Client: My target, an inosine/xanthosine triphosphatase from Gammaproteobacteria, offers a strand edge with backbone groups to satisfy, beside a helix mixing greasy and polar side chains. How can a nanobody suit both?

Target sequence: MHHVVSATTNPAKIQAILQAFDEIFGEGSCHIESVSVESGVPEQPFGSEETRAGARNRVANARIAQPHADFWVAIEAGIDDGSTFSWVVIESADRRGEARSATPAVA

Starting nanobody: QVQLQESGGGLVAAGGSLRLSCAASGNIFRLLNMGWYRQAPGKERELVASISTDGVTKYADSVKGRFTISRDNAKNTVYLAMASLKPEDTAVYYCAAILIIGYNPPTNIKKAKQYWGQGTQVTVSS

Backbone model:
């Protein structure tokens, strides 16, 4: 059983995280807990770097909030030249994975 | 509200030691999960060490065996003892505190309040 902490409370983002982890580890192998944490950036981040910083900040706060997890995940949506996109930041122990998507929902 | 005051940074030769302190104001220190992050110029902020309210510690692989986080609830202070310092430990070190202020079982969502210090510079010379 893997413990996944979502640093976002948006239901669609939480579901996307669960689906991705189910695909990786198998259905029923993970449980998700959510923590409402601040991003340290505006609610509507502008540009890729501000959006990535928001996702990273959420993960940083979540890791201290729930240190007993296996994974900490944040999805931050942003706007760049009129297009929406998102950054996904995933951390475990000493590893970080990051990916940018053209849409908030990834899977 | 909680205010965090870091101290103990400075210039030290490689192989040396420093102890960082982070004093928390107020009367809720025992309820705070505490941690240290660091950020070197041009690099991403990274977790160095954390200590939960029940005393469970976590460390980055890069500092295991060299750094020790501890807390003193009587003094409302968290410490980071840094030994065998290397030039790559050069960074601004930030104290962070997180308070869980609520939990909604139907949604399985916890609410957290975050507090961050201003940072203290650690410079390790070769």
């Amino acid at each position: 059983m893997h413990h996944v902490v979502s640093a976002t409370t948006n239901p669609a983002k939480i579901q996307a995280i669960l689906q991705a982890f189910d695909e990786i580890f198998g259905e029923g192998s993970c449980h998700i807990e959510s923590v409402s944490v601040e991003s340290g950036v505006p609610e509507q981040p502008f540009g890729s770097e501000e959006t990535r910083a928001g996702a990273r900040n959420r993960v940083a706060n979540a890791r201290i909030a729930q240190p007993h997890a296996d994974f900490w995940v944040a999805i931050e949506a942003g706007i760049d030249d009129g297009s929406t996109f998102s950054w996904v930041v995933i951390e475990s122990a000493d590893r970080r994975g990051e990916a940018r998507s053209a849409t908030p929902a990834v899977a | 509200q909680v205010q965090l005051q870091e101290s103990g940074g400075g210039l030290v030769a490689a192989g040396g030691s420093l102890r960082l302190s982070c004093a928390a104001s107020g009367n809720i220190f025992r309820l705070l999960n505490m941690g240290w992050y660091r950020q070197a110029p041009g690099k991403e902020r990274e977790l160095v060490a954390s200590i939960s309210t029940d005393g469970v510690t976590k460390y980055a692989d890069s500092v295991k065996g060299r750094f020790t986080i501890s807390r003193d609830n009587a003094k409302n202070t968290v410490y980071l003892a840094m030994a065998s310092l290397k030039p790559e430990d050069t960074a601004v070190y930030y104290c962070a505190a997180i308070l869980i202020i609520g939990y909604n079982p139907p949604t399985n969502i916890k609410k957290a309040k975050q507090y961050w210090g201003q940072g203290t510079q650690v410079t390790v010379s070769s």

Consultant: Initially, the binder's CDR3 pairs with target strand residues S34 and S36, while binder N33, Y37, I98 and W116 meet the helix around target A60 to A65. All structures and binding effects here are computed, not measured. Numbering is sequential along each chain, and substitutions always belong to the binder.

Client: For the first step, give me a word for V56→R with A112→V.

Consultant: Unchanged, by prediction. Binder R56 adds a hydrogen bond to target H68, which valine only leaned on. V112 retains backbone bonding to target S36 and reaches target V37. These additions bring no net benefit, so the starting design remains the current lead.

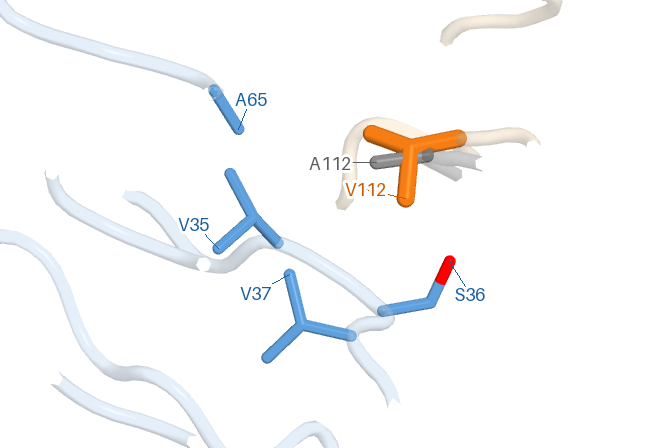
A112→V near target V35, S36 and V37, with the old side chain gray, the new one orange and target residues blue. Throughout, dashed lines are the polar contacts of just the one model drawn; the text follows the consensus of the predictions, so the two can differ.

Client: Characterise I109→W with A112→V.

Consultant: Strongly unfavourable: no reliable complex is predicted. Binder I109 rests against target T9 and S34. Since V112 was tolerated before, I suspect tryptophan is too bulky here.

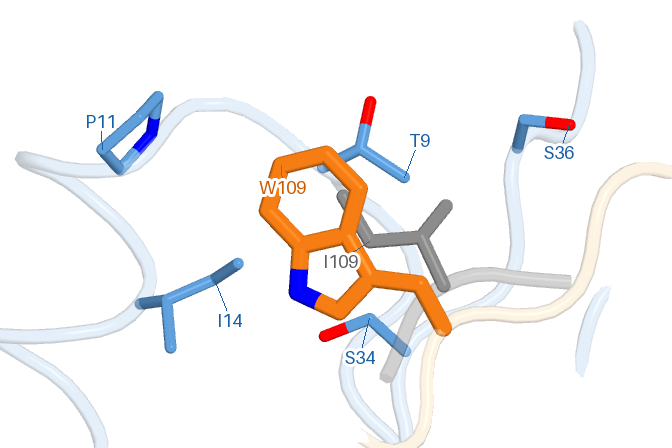
I109→W near target T9, P11, I14 and S34.

Client: What do L31→K, K110→Y and Q114→N do to affinity?

Consultant: They raise predicted affinity, making this the current lead. Binder Y110 gives up lysine's salt bridge to target E33 but lies across E33 and V35, preserving the backbone pairing. A ring may cover that partly nonpolar surface better. N114 hydrogen-bonds to target N61 instead of the E38 backbone, and position 31 makes no lasting contact either way. No substitution can take sole credit.

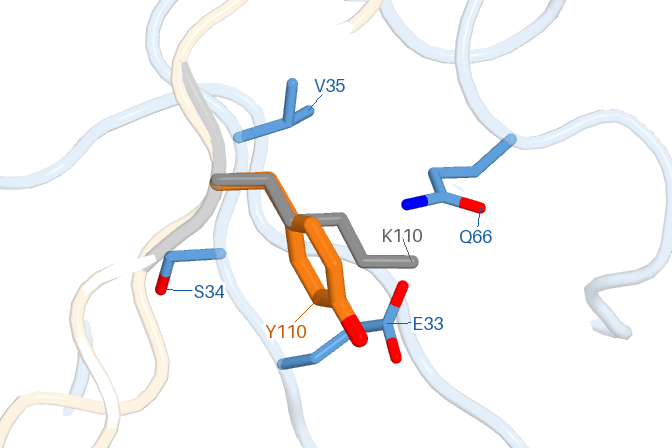
K110→Y near target E33, S34 and V35.

Client: Can I order I109→W, Y110→K and N114→V without losing binding?

Consultant: No, predicted binding falls sharply, with no dependable placement. Valine cannot reproduce binder N114's side-chain bond to target N61, and the ring at 110 is gone. Tryptophan at 109 is again a suspect.

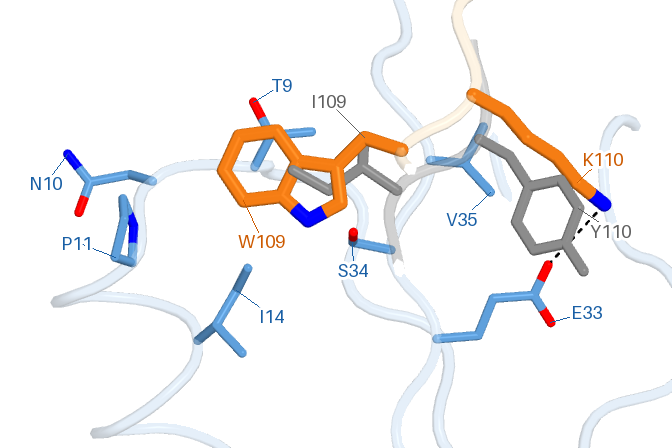
Y110→K and I109→W near target T9, E33, S34 and V35.

Client: A verdict on N33→S, K58→N, G102→E and Y110→K?

Consultant: Decline, computationally. Binder N33 hydrogen-bonds to the backbone of target I64 and A65; shorter serine reaches only I64. N58 loses lysine's bond to the target A93 backbone and most contact with R63. K110 regains the salt bridge to target E33, which does not rescue the set. Position 102 stays uninvolved.

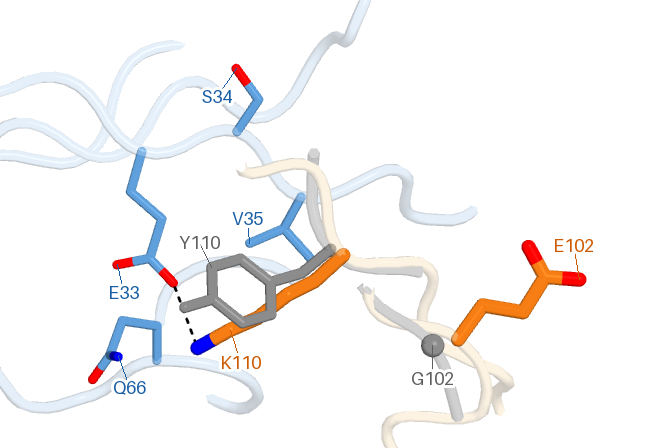
Y110→K and G102→E, with target E33, S34 and V35.

Client: How would you characterise V56→R, T57→V, N108→G and N114→A?

Consultant: Favourable: modelled binding improves, and this becomes the current lead. Binder R56 rests on target H68 as valine did, and V57 now grazes it. G108 surrenders asparagine's bonds to target I32 and S34. A114 trades a hydrogen bond to target N61 for packing and bonds to E38 through its backbone. Elsewhere, binder R45 gains a bond to target N57. Smaller CDR3 residues may let the binder settle better, though the contacts give no clear explanation.

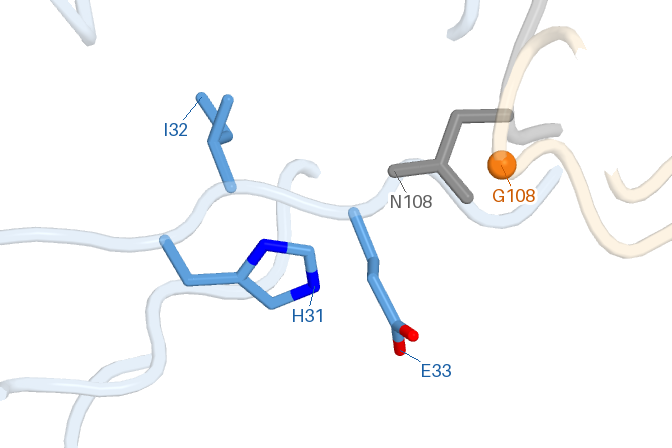
N108→G near target H31, I32 and E33.

Client: What happens to affinity with G35→S, Y110→F, A112→N and A114→L?

Consultant: It drops steeply in the prediction, which finds no credible arrangement. Binder G35, A112 and A114 sit by target I64, S36 and N61 respectively. All grow, so crowding is plausible, but I cannot isolate a cause.

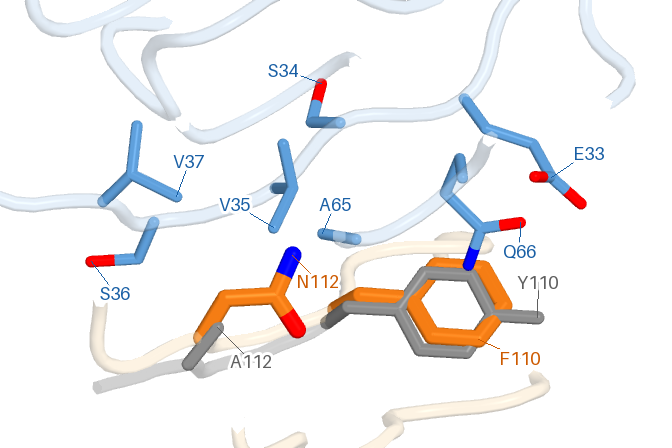
Y110→F and A112→N overlaid on the earlier design's pose, near target E33 to V37.

Client: Is it safe to order R56→I, V57→E, Y110→V and A114→S?

Consultant: No, expect a large loss; the complex is no longer placed reliably. Valine at binder 110 may cover target E33 and V35 poorly, but the residues facing target H68 and N61 change too.

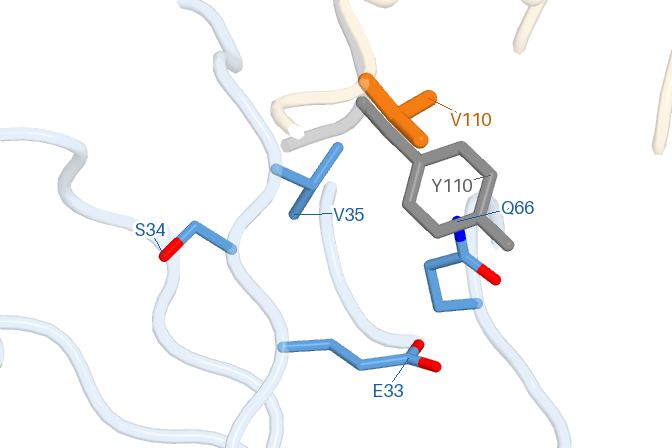
Y110→V near target E33, S34 and V35.

Client: Your short verdict on N33→G, S50→G, Y103→N and Y110→F?

Consultant: A steep predicted decline, without a trustworthy pose. Binder S50 only brushes the target and Y103 has no persistent contact. Glycine at 33 removes the side chain that bonds to target I64 and A65, making it my tentative suspect.

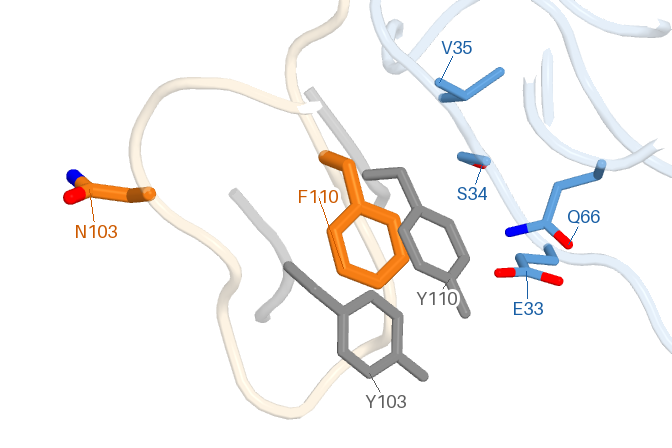
Y110→F and Y103→N, with target E33, S34 and V35.

Client: Characterise I98→V with P106→D.

Consultant: Favourable: predicted binding improves, and both enter the current lead. Binder V98 touches target N61, I64 and A65 just as isoleucine did, while neither residue at 106 engages the target steadily. A snugger fit or altered loop flexibility is possible, but the contacts do not explain the gain.

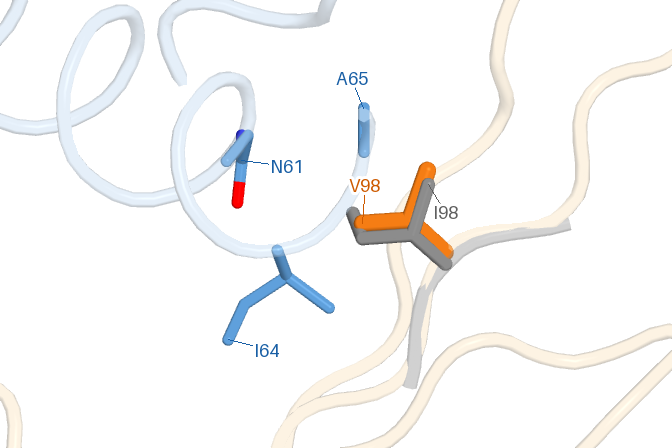
I98→V near target N61, I64 and A65.

Client: What do S50→G, Y110→F and K111→S do to affinity?

Consultant: They lower it, according to the model. Binder F110 keeps tyrosine's contacts, and S111 skims target S36 as lysine did. G50 loses serine's light touch on target I64 and P67, and binder N33 loses its bond to I64. Weaker helix contact could be responsible.

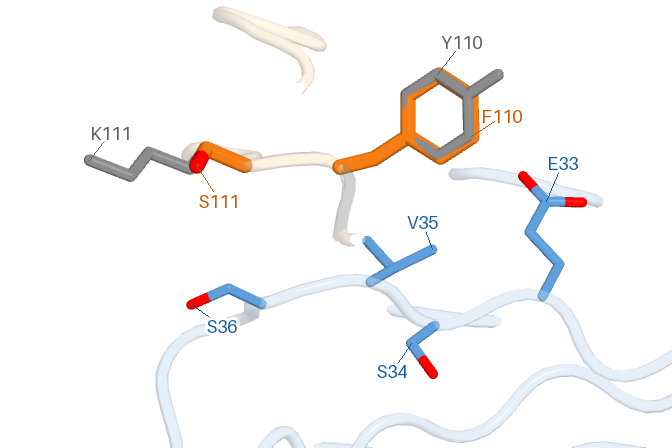
Y110→F and K111→S near target E33 to S36.

Client: Could I order V57→S, A96→I, V98→D and K113→M and keep binding?

Consultant: No, binding is predicted to fall heavily, leaving no convincing complex. Aspartate at binder 98 would put charge against nonpolar target I64 and A65, and methionine cannot maintain binder K113's salt bridge to target E38. Either could hurt, as could the accompanying substitutions.

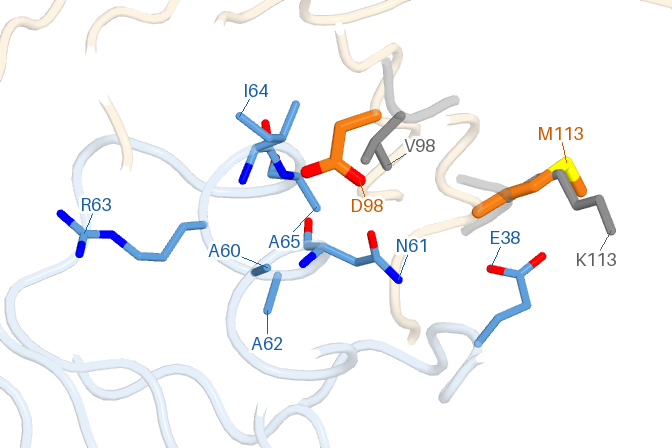
V98→D and K113→M overlaid on the earlier design's pose, near target E38, N61, I64 and A65.

Client: Sum up G35→K with G108→S.

Consultant: A severe computed decline, with placement uncertain. The binder glycines only graze target I64 and S34 respectively. Earlier leads accommodated asparagine at 108, so I lean toward blaming a long, charged lysine beside I64.

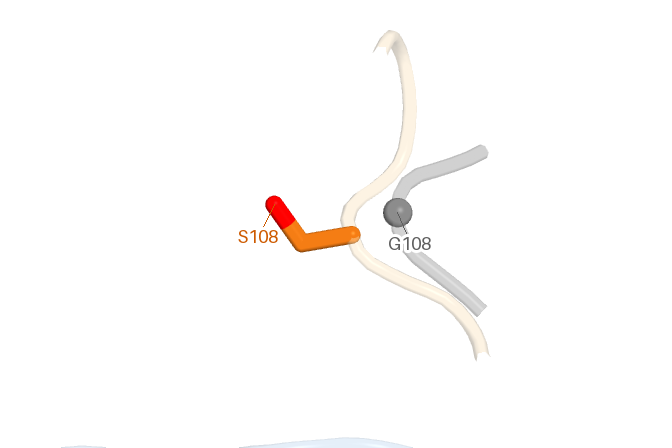
G108→S overlaid on the earlier design's pose, with no target residue close enough to draw.

Client: How do you rate N33→S with K58→N?

Consultant: Unfavourable: predicted binding suffers. Binder S33 again misses the target A65 backbone. K58, which in the current lead rests on target H68, becomes an asparagine that just brushes P67. The pair hurts without substitutions at 102 or 110, though their separate shares are unknown.

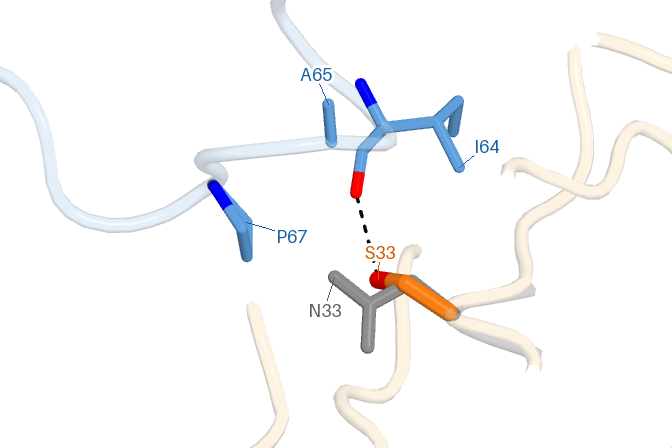
N33→S near target I64, A65 and P67.

Client: Where do A96→L, A97→G and Y110→M leave affinity?

Consultant: About level in the prediction, so the current lead stands. Binder L96 presses more fully on target I64, while G97 loses a faint contact there. M110 preserves strand pairing and covers target V35, though not E33. A ring at 110 therefore seems dispensable in this combination.

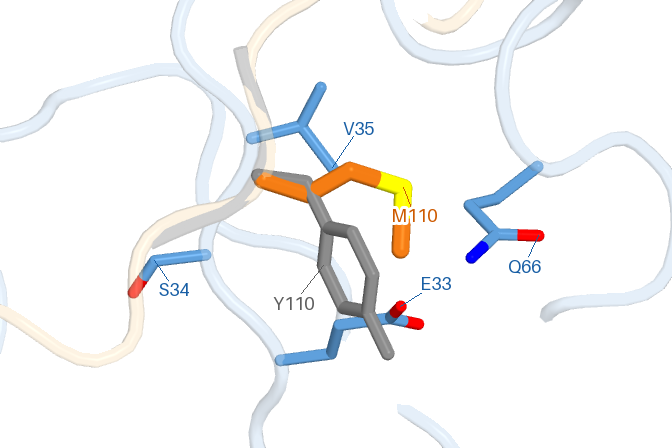
Y110→M near target E33, S34 and V35.

Client: Can I order Y110→R, A112→R and K113→L without worry?

Consultant: No, a major loss is predicted, with no settled pose. Leucine forfeits binder K113's salt bridge to target E38, and the arginines may crowd the pairing with target S34 and S36.

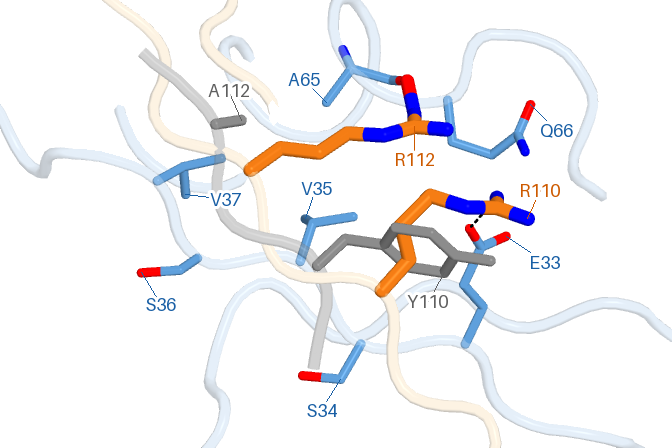
Y110→R and A112→R near target E33 to V37.

Client: R56→L with K111→R?

Consultant: Neutral, as modelled, so neither is kept. Binder L56 contacts target P67 as well as H68, but binder K58 loses H68. R111 remains marginal beside target S36. Position 56 apparently needs no charge.

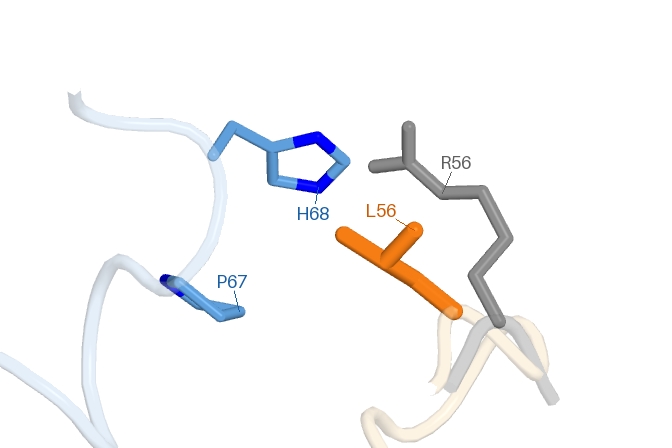
R56→L near target P67 and H68.

Client: Characterise N33→M with A96→L.

Consultant: Strongly unfavourable for predicted binding. Binder M33 lies against target I64 and A65 but loses asparagine's hydrogen bonds to their backbone. L96 again packs against I64 and was tolerated earlier, which points toward methionine. Exposed backbone at a helix end likely needs a polar partner.

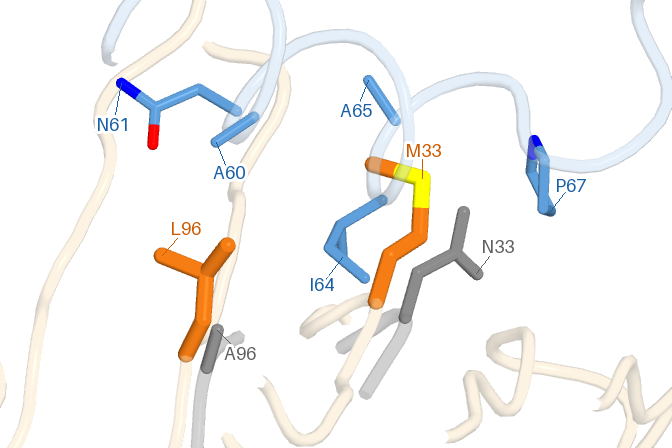
N33→M and A96→L near target N61, I64 and A65.

Client: Which design is best overall?

Consultant: The one from step ten, carrying L31→K, V56→R, T57→V, I98→V, P106→D, N108→G, K110→Y and Q114→A. It is predicted to bind far better than the start, with moderate confidence in its interface.

Final nanobody: QVQLQESGGGLVAAGGSLRLSCAASGNIFRKLNMGWYRQAPGKERELVASISTDGRVKYADSVKGRFTISRDNAKNTVYLAMASLKPEDTAVYYCAAVLIIGYNPDTGIYKAKAYWGQGTQVTVSS

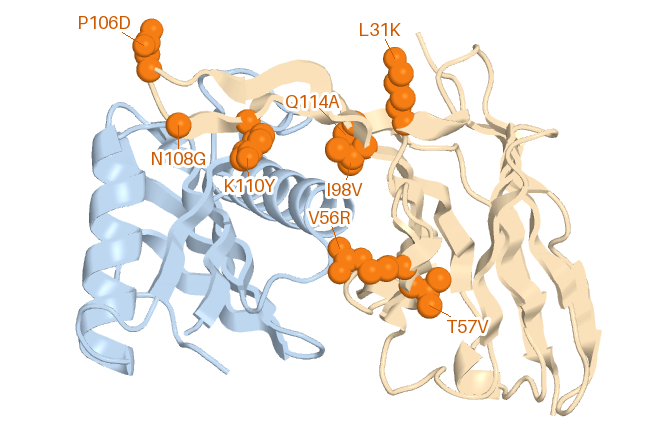
The whole final complex, target pale blue and binder pale orange, with side chains that differ from the start as orange spheres.

Client: So what does this target want?

Consultant: Along the strand, the predictions favor backbone pairing from binder 110 and 112 to target S34 and S36, with isoleucine at 109, tyrosine or perhaps methionine covering target V35 from 110, and small residues at 112 and 114. At the helix, they favor binder N33 bonding to the backbone of target I64 and A65, with compact, nonpolar V98 alongside.

The leads also retain binder Y37 and W116 against the helix, E44 paired with target R56, and K113 paired with target E38, although none is tested alone. Binder 56 is permissive, while K58 is best kept.

The predictions discourage replacing binder N33, tryptophan at 109, and charge at 35 or 98 beside target I64. These warnings are inferences, since every step combines substitutions.